# Fitting an antibody to a Streptomyces helicase-associated domain

The surface this antibody covers is mostly helical, with nonpolar patches set among charged and polar side chains. It belongs to the target, a helicase associated domain-containing protein from Streptomyces, whose sequence here may be a single domain. The binder is an Fv, the paired variable domains of a heavy and a light chain.

Target: MFLRTRVLLPDSEIWLTGYNTLRTWVREHGHARVPSDTTVKSGDDDGTYGLGAWVSEQRRAFKAGTLKAWRVDLLNEVGMVWSVTRGSGGT

Starting binder: VH: QVQLQQPGAELVKPGASVKLSCKASGYTFTGYEMNWVKQRPGQGLEWIGNILLKYDFTNYNEKFKRKATLTVDTSSSTAYMQLSSLTSDDSAVYYCVRWGIVKPESNYWGQGTLVTVSA VL: DIVMTQAAPSVSVTPGESVSISCRSSKSLEGSSGISLLYWFLQRPGQSPQLLIYRASNRYSGVPDRFSGSGSGTAFTLRISRVEAEDVGVYYCLQEQNGLGTFGAGTKLELK

A model of the two together, with the target as the first chain:
Amino acid sequence: MFLRTRVLLPDSEIWLTGYNTLRTWVREHGHARVPSDTTVKSGDDDGTYGLGAWVSEQRRAFKAGTLKAWRVDLLNEVGMVWSVTRGSGGT
Amino acid sequence: QVQLQQPGAELVKPGASVKLSCKASGYTFTGYEMNWVKQRPGQGLEWIGNILLKYDFTNYNEKFKRKATLTVDTSSSTAYMQLSSLTSDDSAVYYCVRWGIVKPESNYWGQGTLVTVSA
Amino acid sequence: DIVMTQAAPSVSVTPGESVSISCRSSKSLEGSSGISLLYWFLQRPGQSPQLLIYRASNRYSGVPDRFSGSGSGTAFTLRISRVEAEDVGVYYCLQEQNGLGTFGAGTKLELK
Repeated sequence: MFLRTRVLLPDSEIWLTGYNTLRTWVREHGHARVPSDTTVKSGDDDGTYGLGAWVSEQRRAFKAGTLKAWRVDLLNEVGMVWSVTRGSGGT
Repeated sequence: QVQLQQPGAELVKPGASVKLSCKASGYTFTGYEMNWVKQRPGQGLEWIGNILLKYDFTNYNEKFKRKATLTVDTSSSTAYMQLSSLTSDDSAVYYCVRWGIVKPESNYWGQGTLVTVSA
Repeated sequence: DIVMTQAAPSVSVTPGESVSISCRSSKSLEGSSGISLLYWFLQRPGQSPQLLIYRASNRYSGVPDRFSGSGSGTAFTLRISRVEAEDVGVYYCLQEQNGLGTFGAGTKLELK
């Protein structure tokens, strides 16, 4: 019997939540230059998702060489911006 | 030229499973996802779920989480949807729809597969 | 879960006249910056659906300018001016957020 390990990897599912949130943001705005303080609506309640912080975490992991290769690939597919300049977060 | 090839029809028995195929040609899987849509005869459209074609990540409508399983075979450029425990309510046309990950306007619909669940 | 409502199951219009088709969501579709991933599709008899409008108001390539989309938040409208026979079919709105999508029930356009 073979088990699907992707279904049993909770940290991958948590990461995909951030990725799907980023993908929606990119489809809305046409780019992935997400300001660091960006929050978006989450789920069925008034909760928010800290998309800007999540994206910053990916940038830090990439710079440190610790971001998994498949995550780098997925982020590149949405046009991830790995470097941002100070003060460029305007809408 | 983009083409999504779906079988025209599948006749299946209640309680069985069926695996619907959607074979893609004319493009690579990079930058796209496959969505699946149900349409009962004379009825509206229902979104079932999507799968990111390169990395087999899925999102499902809650209504279909226990009915449908989405997979992809990148070597044959084919997306699949398995429907389980079929009932007459599952008789419908099922479309595959390629959609751009970044560009919301980049979409293409297959011709659909008519699934008929009959004793 | 977001519910999409197209209150009119059908609309009738005289050829050459204009018609509006409404779509409402149970929750605001306003993303950051006020942009909504709201789509309009036309399904002509015997055909697969085709995209008309994306991001609530952007016409898809090749769609005539007599089709226009508007709205934000929870209320969206597709306007069709100078209706022609080829416009007959069922119009669906679709919303998407965070990898999940929902269609409205559809509005059939008929000619008088």

Every structure and outcome here is a computer's prediction, and none comes from an experiment. Numbering is sequential along each chain rather than following an antibody scheme. Binder residues are labelled heavy-chain or light-chain, and unlabelled residues are the target's. Each trial makes its swaps on the template, the best design so far.

## Trial 1: heavy-chain Y55D, light-chain S33T and L37I

Q: What happens when CDR-H2 trades a ring for an acid and CDR-L1 gains two beta-branched residues?

A: Predicted affinity is much lower, and no reliable pose emerges. In the template, heavy-chain Tyr55 hydrogen-bonds to Asp73 and packs on Leu74, light-chain Ser33 bonds to His29, and light-chain Leu37 rests on Thr24, Arg27 and Glu28. An acid facing Asp73 is a plausible culprit.

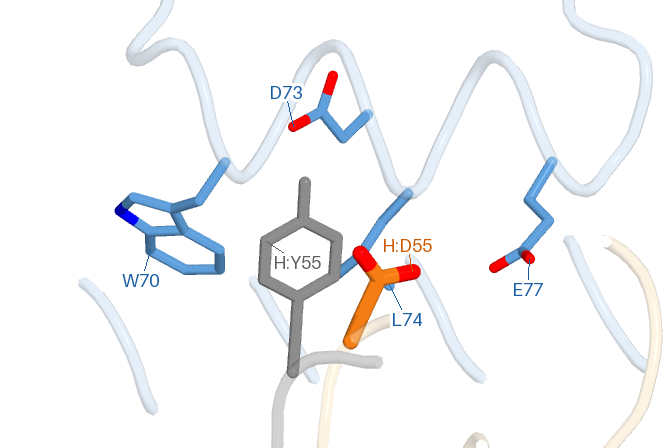
Heavy-chain Y55D near Trp70, Asp73, Leu74 and Glu77, with the old side chain gray, the new orange and the target blue. In every panel, a dashed line is a polar contact in that particular model; some don't hold up in repeat predictions, and the text doesn't count them.

## Trial 2: heavy-chain N59E, light-chain N98Y

Q: Can asparagines in CDR-H2 and CDR-L3 give way to larger residues?

A: Predicted affinity falls steeply. Heavy-chain Glu59 loses the hydrogen bond to Asn20 and only grazes Arg23. Light-chain Tyr98 loses a backbone bond to Thr24 and finds no lasting partner. Compact side chains may fit this helix better.

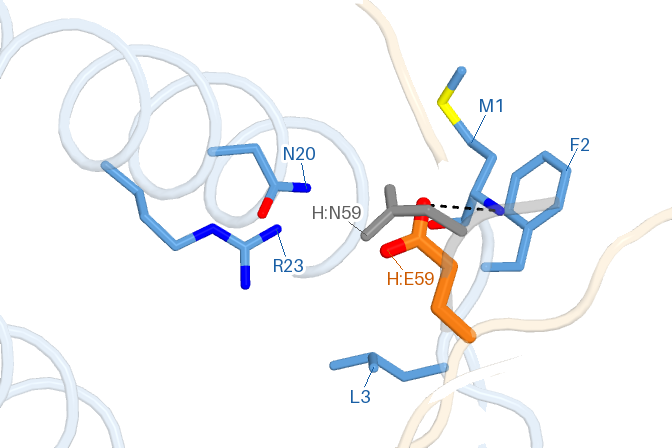
Heavy-chain N59E with Asn20 and Arg23.

## Trial 3: heavy-chain G31R, light-chain S33T and Y39L

Q: How does an arginine in CDR-H1 fare alongside threonine and leucine in CDR-L1?

A: Predicted affinity is far lower, with the pose uncertain. The template's heavy-chain Gly31 bonds to Glu77 through its backbone, and light-chain Ser33 bonds to His29. Light-chain Tyr39 bonds to Arg27, which a leucine side chain cannot do.

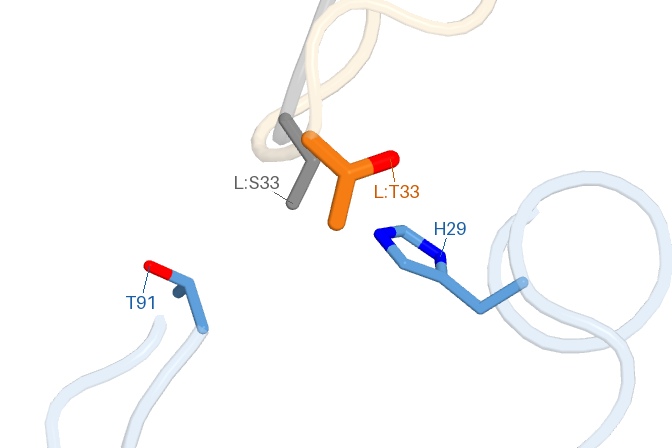
Light-chain S33T, overlaid on the template's pose, with His29 and Thr91.

## Trial 4: light-chain L37F and Q97E

Q: What do a ring in CDR-L1 and an acid in CDR-L3 bring?

A: Predicted affinity is lower. Light-chain Phe37 keeps Thr24 and Glu28 but loses leucine's packing on Arg27, and light-chain Glu96 stops packing there too. Light-chain Glu97, like the glutamine, merely brushes Thr24. The ring may disturb the fit around Arg27.

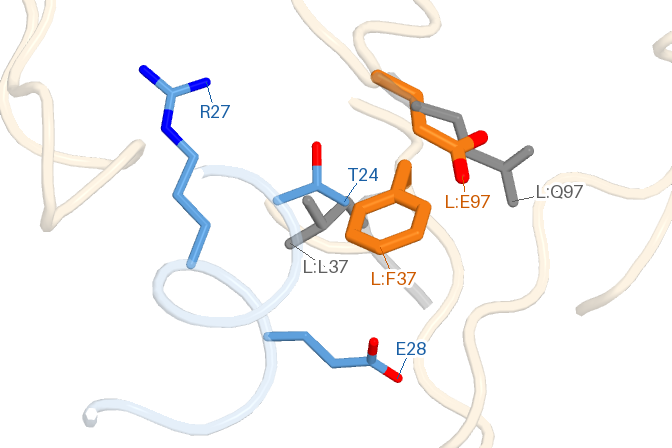
Light-chain L37F and Q97E with Thr24, Arg27 and Glu28.

## Trial 5: heavy-chain P104D, light-chain I35K and L37S

Q: What if three nonpolar residues in CDR-H3 and CDR-L1 turn polar?

A: Predicted affinity drops sharply, and the complex cannot be placed with confidence. The original residues pack on Thr24, Arg27 and Glu28. The new charges look complementary, but arginine and glutamate also have hydrocarbon stems, which may need nonpolar cover.

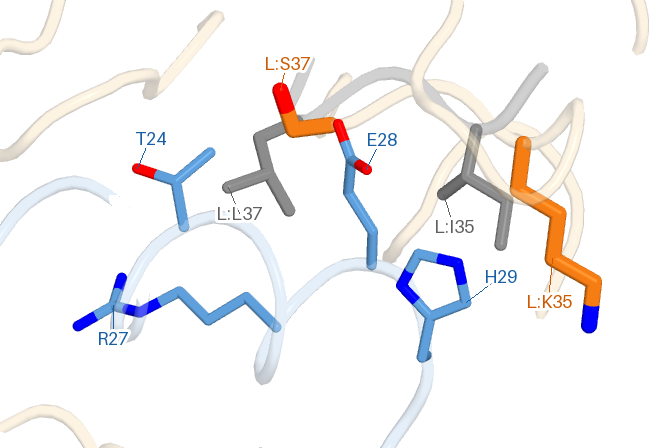
Light-chain L37S and I35K with Thr24, Arg27, Glu28 and His29.

## Trial 6: heavy-chain T30I, light-chain R55I

Q: Does isoleucine suit CDR-H1 and CDR-L2?

A: The pair gives much lower predicted affinity. Heavy-chain position 30 only skims Glu77 either way. Light-chain Arg55 donates a hydrogen bond to the backbone of Arg27, which isoleucine cannot replace, and that is the likelier cost.

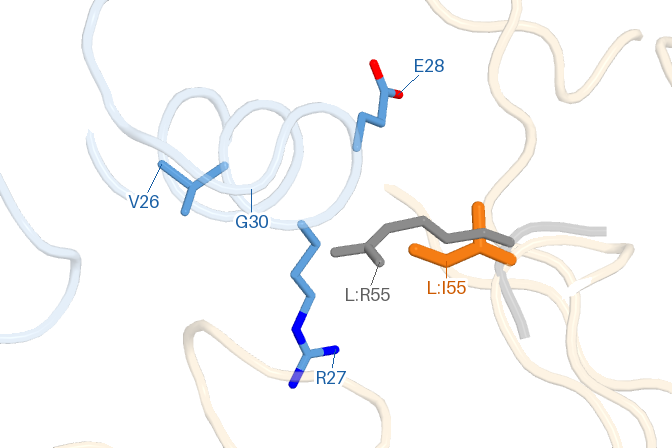
Light-chain R55I with Val26, Arg27, Glu28 and Gly30.

## Trial 7: heavy-chain G100T, light-chain G99N

Q: Can glycines in CDR-H3 and CDR-L3 take polar side chains?

A: Predicted affinity is far lower. Heavy-chain Thr100 keeps the backbone bond to Arg27, while light-chain Asn99 stays at the fringe of Asn20, Arg23 and Thr24. Bonds to Asn20 and Trp25 vanish elsewhere, despite a new salt bridge to Asp73, so the loops may be subtly displaced.

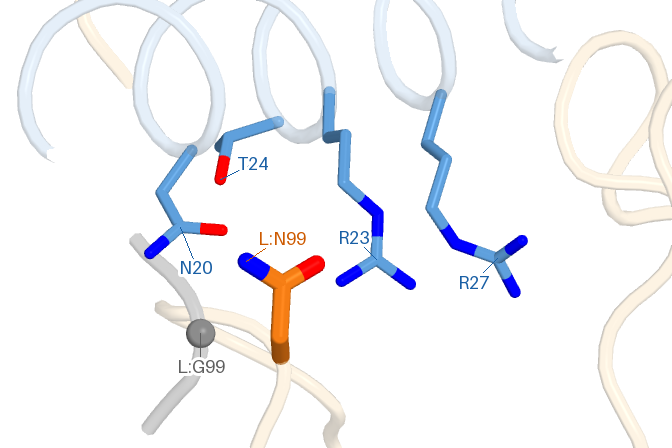
Light-chain G99N with Asn20, Arg23, Thr24 and Arg27.

## Trial 8: heavy-chain D56K and P104D

Q: What follows a charge reversal in CDR-H2 and an acid in CDR-H3?

A: A large fall in predicted affinity follows, with no dependable pose. The template's heavy-chain Asp56 forms a salt bridge with Arg6, which lysine would probably repel. The proline that packs on Arg27 goes as well.

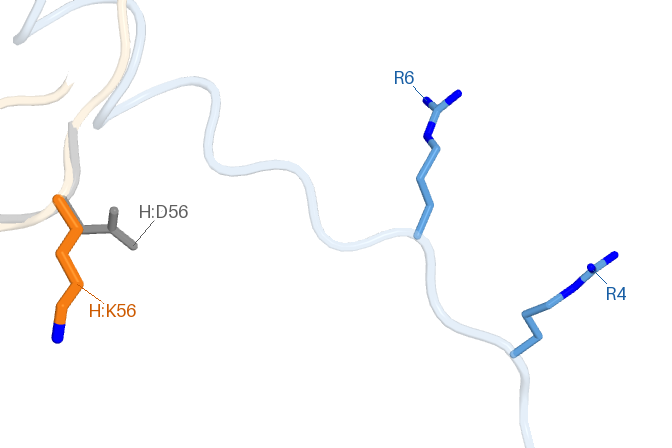
Heavy-chain D56K with Arg4 and Arg6.

## Trial 9: heavy-chain P104D, light-chain G99N

Q: How do these CDR-H3 and CDR-L3 swaps behave together?

A: Predicted affinity is again much lower, and the pose unresolved. Aspartate replaces a nonpolar partner of Arg27, while asparagine adds bulk near Asn20, Arg23 and Thr24. Neither is tested alone, so blame cannot be divided.

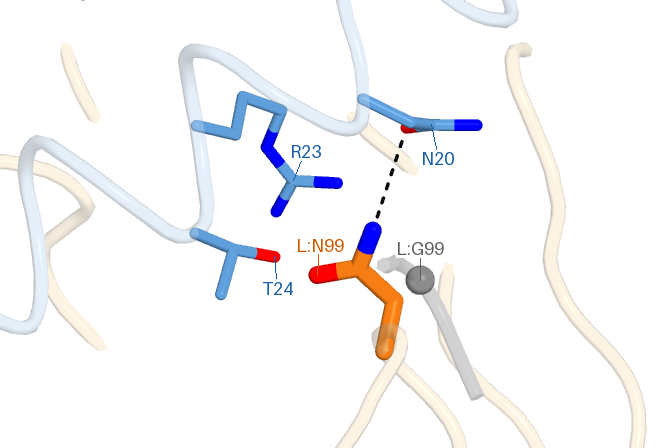
Light-chain G99N with Asn20, Arg23 and Thr24.

## Trial 10: heavy-chain T30R, light-chain S32E

Q: What comes of adding charges to CDR-H1 and CDR-L1?

A: Predicted affinity is about the same, and the template stays. Heavy-chain Arg30 turns a glancing contact with Glu77 into a salt bridge, while light-chain Glu32 loses serine's hydrogen bond to Trp25. The effects may cancel.

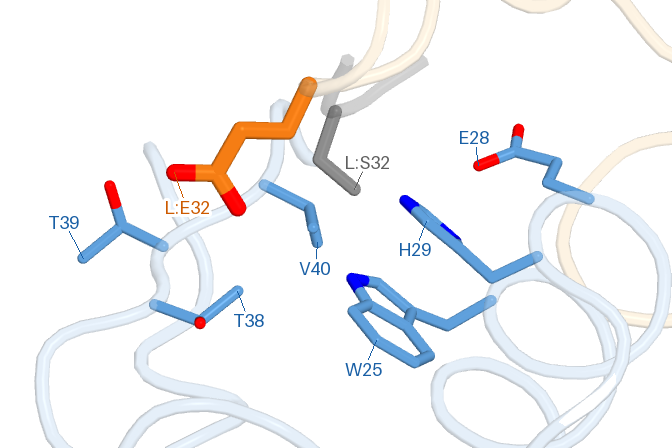
Light-chain S32E with Trp25, Thr38 and Thr39.

## Trial 11: heavy-chain K54I, T58A and P104V

Q: What do nonpolar replacements in CDR-H2 and CDR-H3 do?

A: Predicted affinity is higher, and all three swaps enter the template. Heavy-chain Ile54 packs on Glu77, which lysine hardly reached. Heavy-chain Val104 keeps the packing on Arg27, and heavy-chain position 58 remains without steady contact. CDR-H3 also gains packing on Gly30, Glu77 and Val78, which may outweigh contacts lost at Tyr19, Asn20 and Arg23.

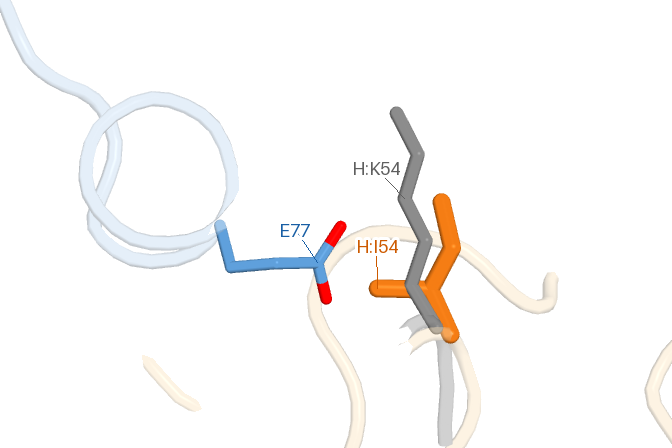
Heavy-chain K54I with Glu77, the old binder overlaid on the new pose.

## Trial 12: heavy-chain G31K, light-chain Y39R

Q: Is there room for positive charges in CDR-H1 and CDR-L1?

A: Predicted affinity ends up far lower. Heavy-chain Lys31 replaces a backbone bond to Glu77 with a salt bridge, but light-chain Arg39 puts a like charge beside Arg27, which the tyrosine now only brushes. The pose shifts, perhaps through repulsion, and packing on Gly30 and by heavy-chain Ile101 on Val78 is lost.

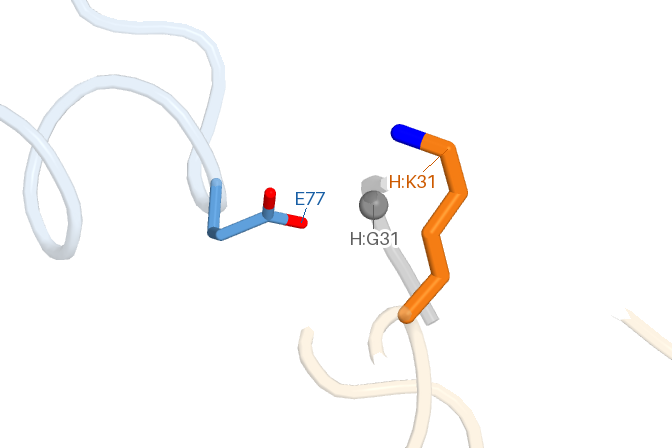
Heavy-chain G31K with Glu77.

## Trial 13: heavy-chain F57Y and I101T

Q: What happens when CDR-H2 and CDR-H3 each gain a hydroxyl?

A: Predicted affinity falls a long way, and no trustworthy pose remains. In the template, heavy-chain Phe57 packs on Leu16 and Tyr19, and heavy-chain Ile101 on Glu77 and Val78. Tyrosine keeps the ring, whereas threonine sacrifices nonpolar surface, making it the stronger suspect.

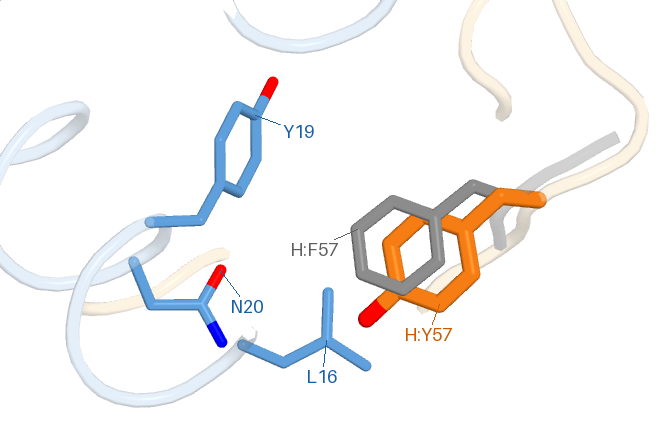
Heavy-chain F57Y, overlaid on the template's pose, with Leu16, Tyr19 and Asn20.

## Trial 14: heavy-chain F29Y, V102W and V104D

Q: How do a hydroxyl in CDR-H1 and a large ring and an acid in CDR-H3 fare?

A: Predicted affinity is much lower. Heavy-chain position 29 stays marginal. Heavy-chain Trp102 trades Gly30 for Gly79 and bonds to the backbone of Glu77. However, heavy-chain Asp104 loses hold of Arg27, as does the backbone of heavy-chain Ile101. Those losses may outweigh the ring's new contacts.

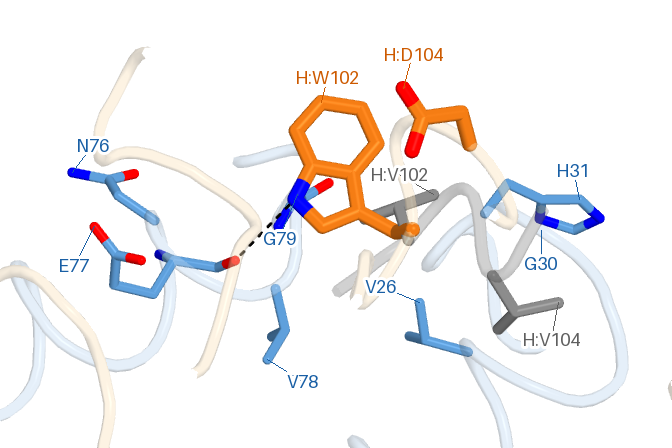
Heavy-chain V102W and V104D with Val26, Gly30, Glu77, Val78 and Gly79.

## Trial 15: heavy-chain F57Y, light-chain G99V

Q: What does the CDR-H2 tyrosine do when paired with valine in CDR-L3?

A: Predicted affinity is higher, and both swaps join the template. Heavy-chain Tyr57 still packs on Leu16, and now packs on and hydrogen-bonds to Asn20. Light-chain Val99 covers Asn20 and Arg23, filling space that glycine leaves empty. Tyrosine is evidently tolerated, which points further toward heavy-chain I101T in trial 13.

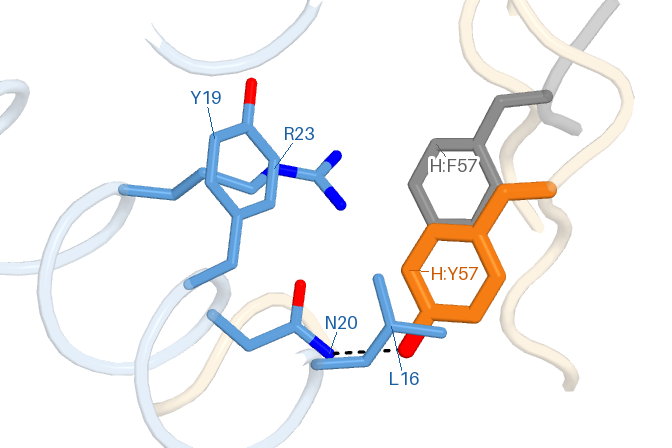
Heavy-chain F57Y with Leu16, Tyr19, Asn20 and Arg23.

## Trial 16: heavy-chain Y57F and V104P, light-chain G31S

Q: What if two heavy-chain positions revert while CDR-L1 gains a serine?

A: Predicted affinity declines steeply. Heavy-chain Phe57 keeps its packing but cannot bond to Asn20. Heavy-chain Pro104 still rests on Arg27, and light-chain position 31 only grazes Glu28 either way. The missing bond may contribute, but the contacts do not explain so large a fall.

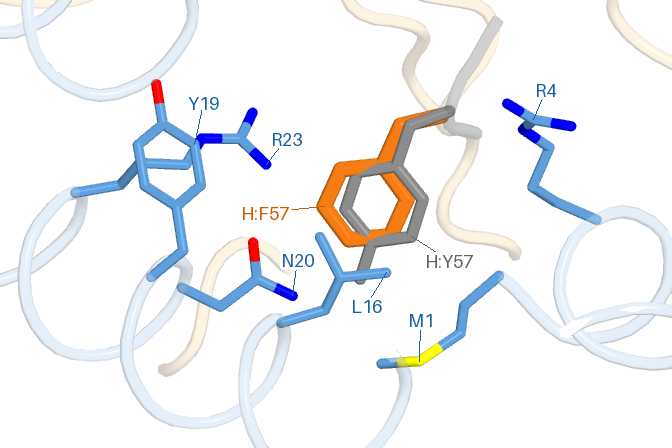
Heavy-chain Y57F with Leu16, Tyr19, Asn20 and Arg23.

## Trial 17: heavy-chain L53R and V102K

Q: How do positive charges fare in CDR-H2 and CDR-H3?

A: Predicted affinity is higher, and both swaps are kept. Where leucine has no steady contact, heavy-chain Arg53 packs on Glu77 and forms a salt bridge, although heavy-chain Gly31 loses its bond there. Heavy-chain Lys102 keeps Val26 and Gly30 but releases Val78. The new charge pair and added packing on Tyr19 plausibly explain the gain.

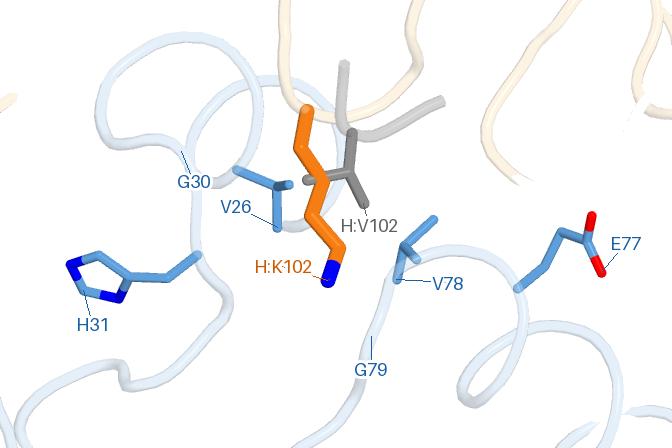
Heavy-chain V102K with Val26, Gly30, Glu77 and Val78.

## What this target wants

The best design comes from trial 17, with a confidently modelled interface and much higher predicted affinity than the start. It carries heavy-chain L53R, K54I, F57Y, T58A, V102K and P104V, plus light-chain G99V.

Final binder: VH: QVQLQQPGAELVKPGASVKLSCKASGYTFTGYEMNWVKQRPGQGLEWIGNILRIYDYANYNEKFKRKATLTVDTSSSTAYMQLSSLTSDDSAVYYCVRWGIKKVESNYWGQGTLVTVSA VL: DIVMTQAAPSVSVTPGESVSISCRSSKSLEGSSGISLLYWFLQRPGQSPQLLIYRASNRYSGVPDRFSGSGSGTAFTLRISRVEAEDVGVYYCLQEQNVLGTFGAGTKLELK

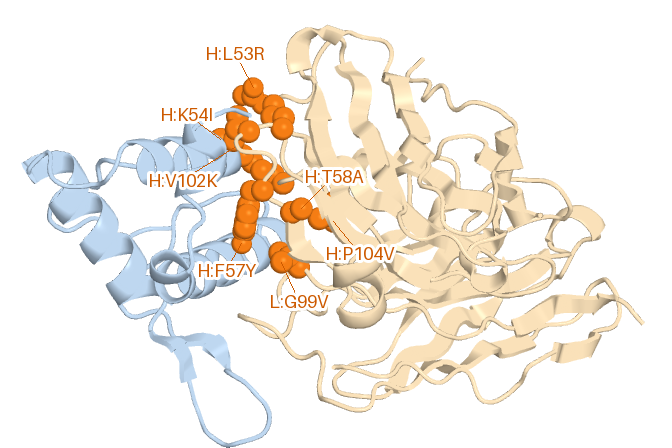
The final complex, target pale blue and binder pale orange, with side chains that differ from the start as orange spheres.

The predictions favor enclosing Arg27. It takes backbone bonds from heavy-chain Gly100 and Ile101, a salt bridge from light-chain Glu96, and nonpolar cover from heavy-chain Val104 and light-chain Leu37. Light-chain Arg55 bonds to its backbone.

Around Leu16, Asn20, Trp70, Asp73 and Leu74, they favor rings that can also hydrogen-bond, namely heavy-chain Tyr55 and Tyr57. Arg23 suits an acid plus compact packing, from heavy-chain Glu33 and light-chain Val99. Glu77 suits a positive charge plus packing, from heavy-chain Arg53 and Ile54.

The predictions disfavor aspartate at heavy-chain 55 or 104, a positive charge at light-chain 39 or heavy-chain 56, and polar replacements for the nonpolar residues covering Arg27, Glu28 and Val78. Since every trial combines swaps, these preferences remain inferences.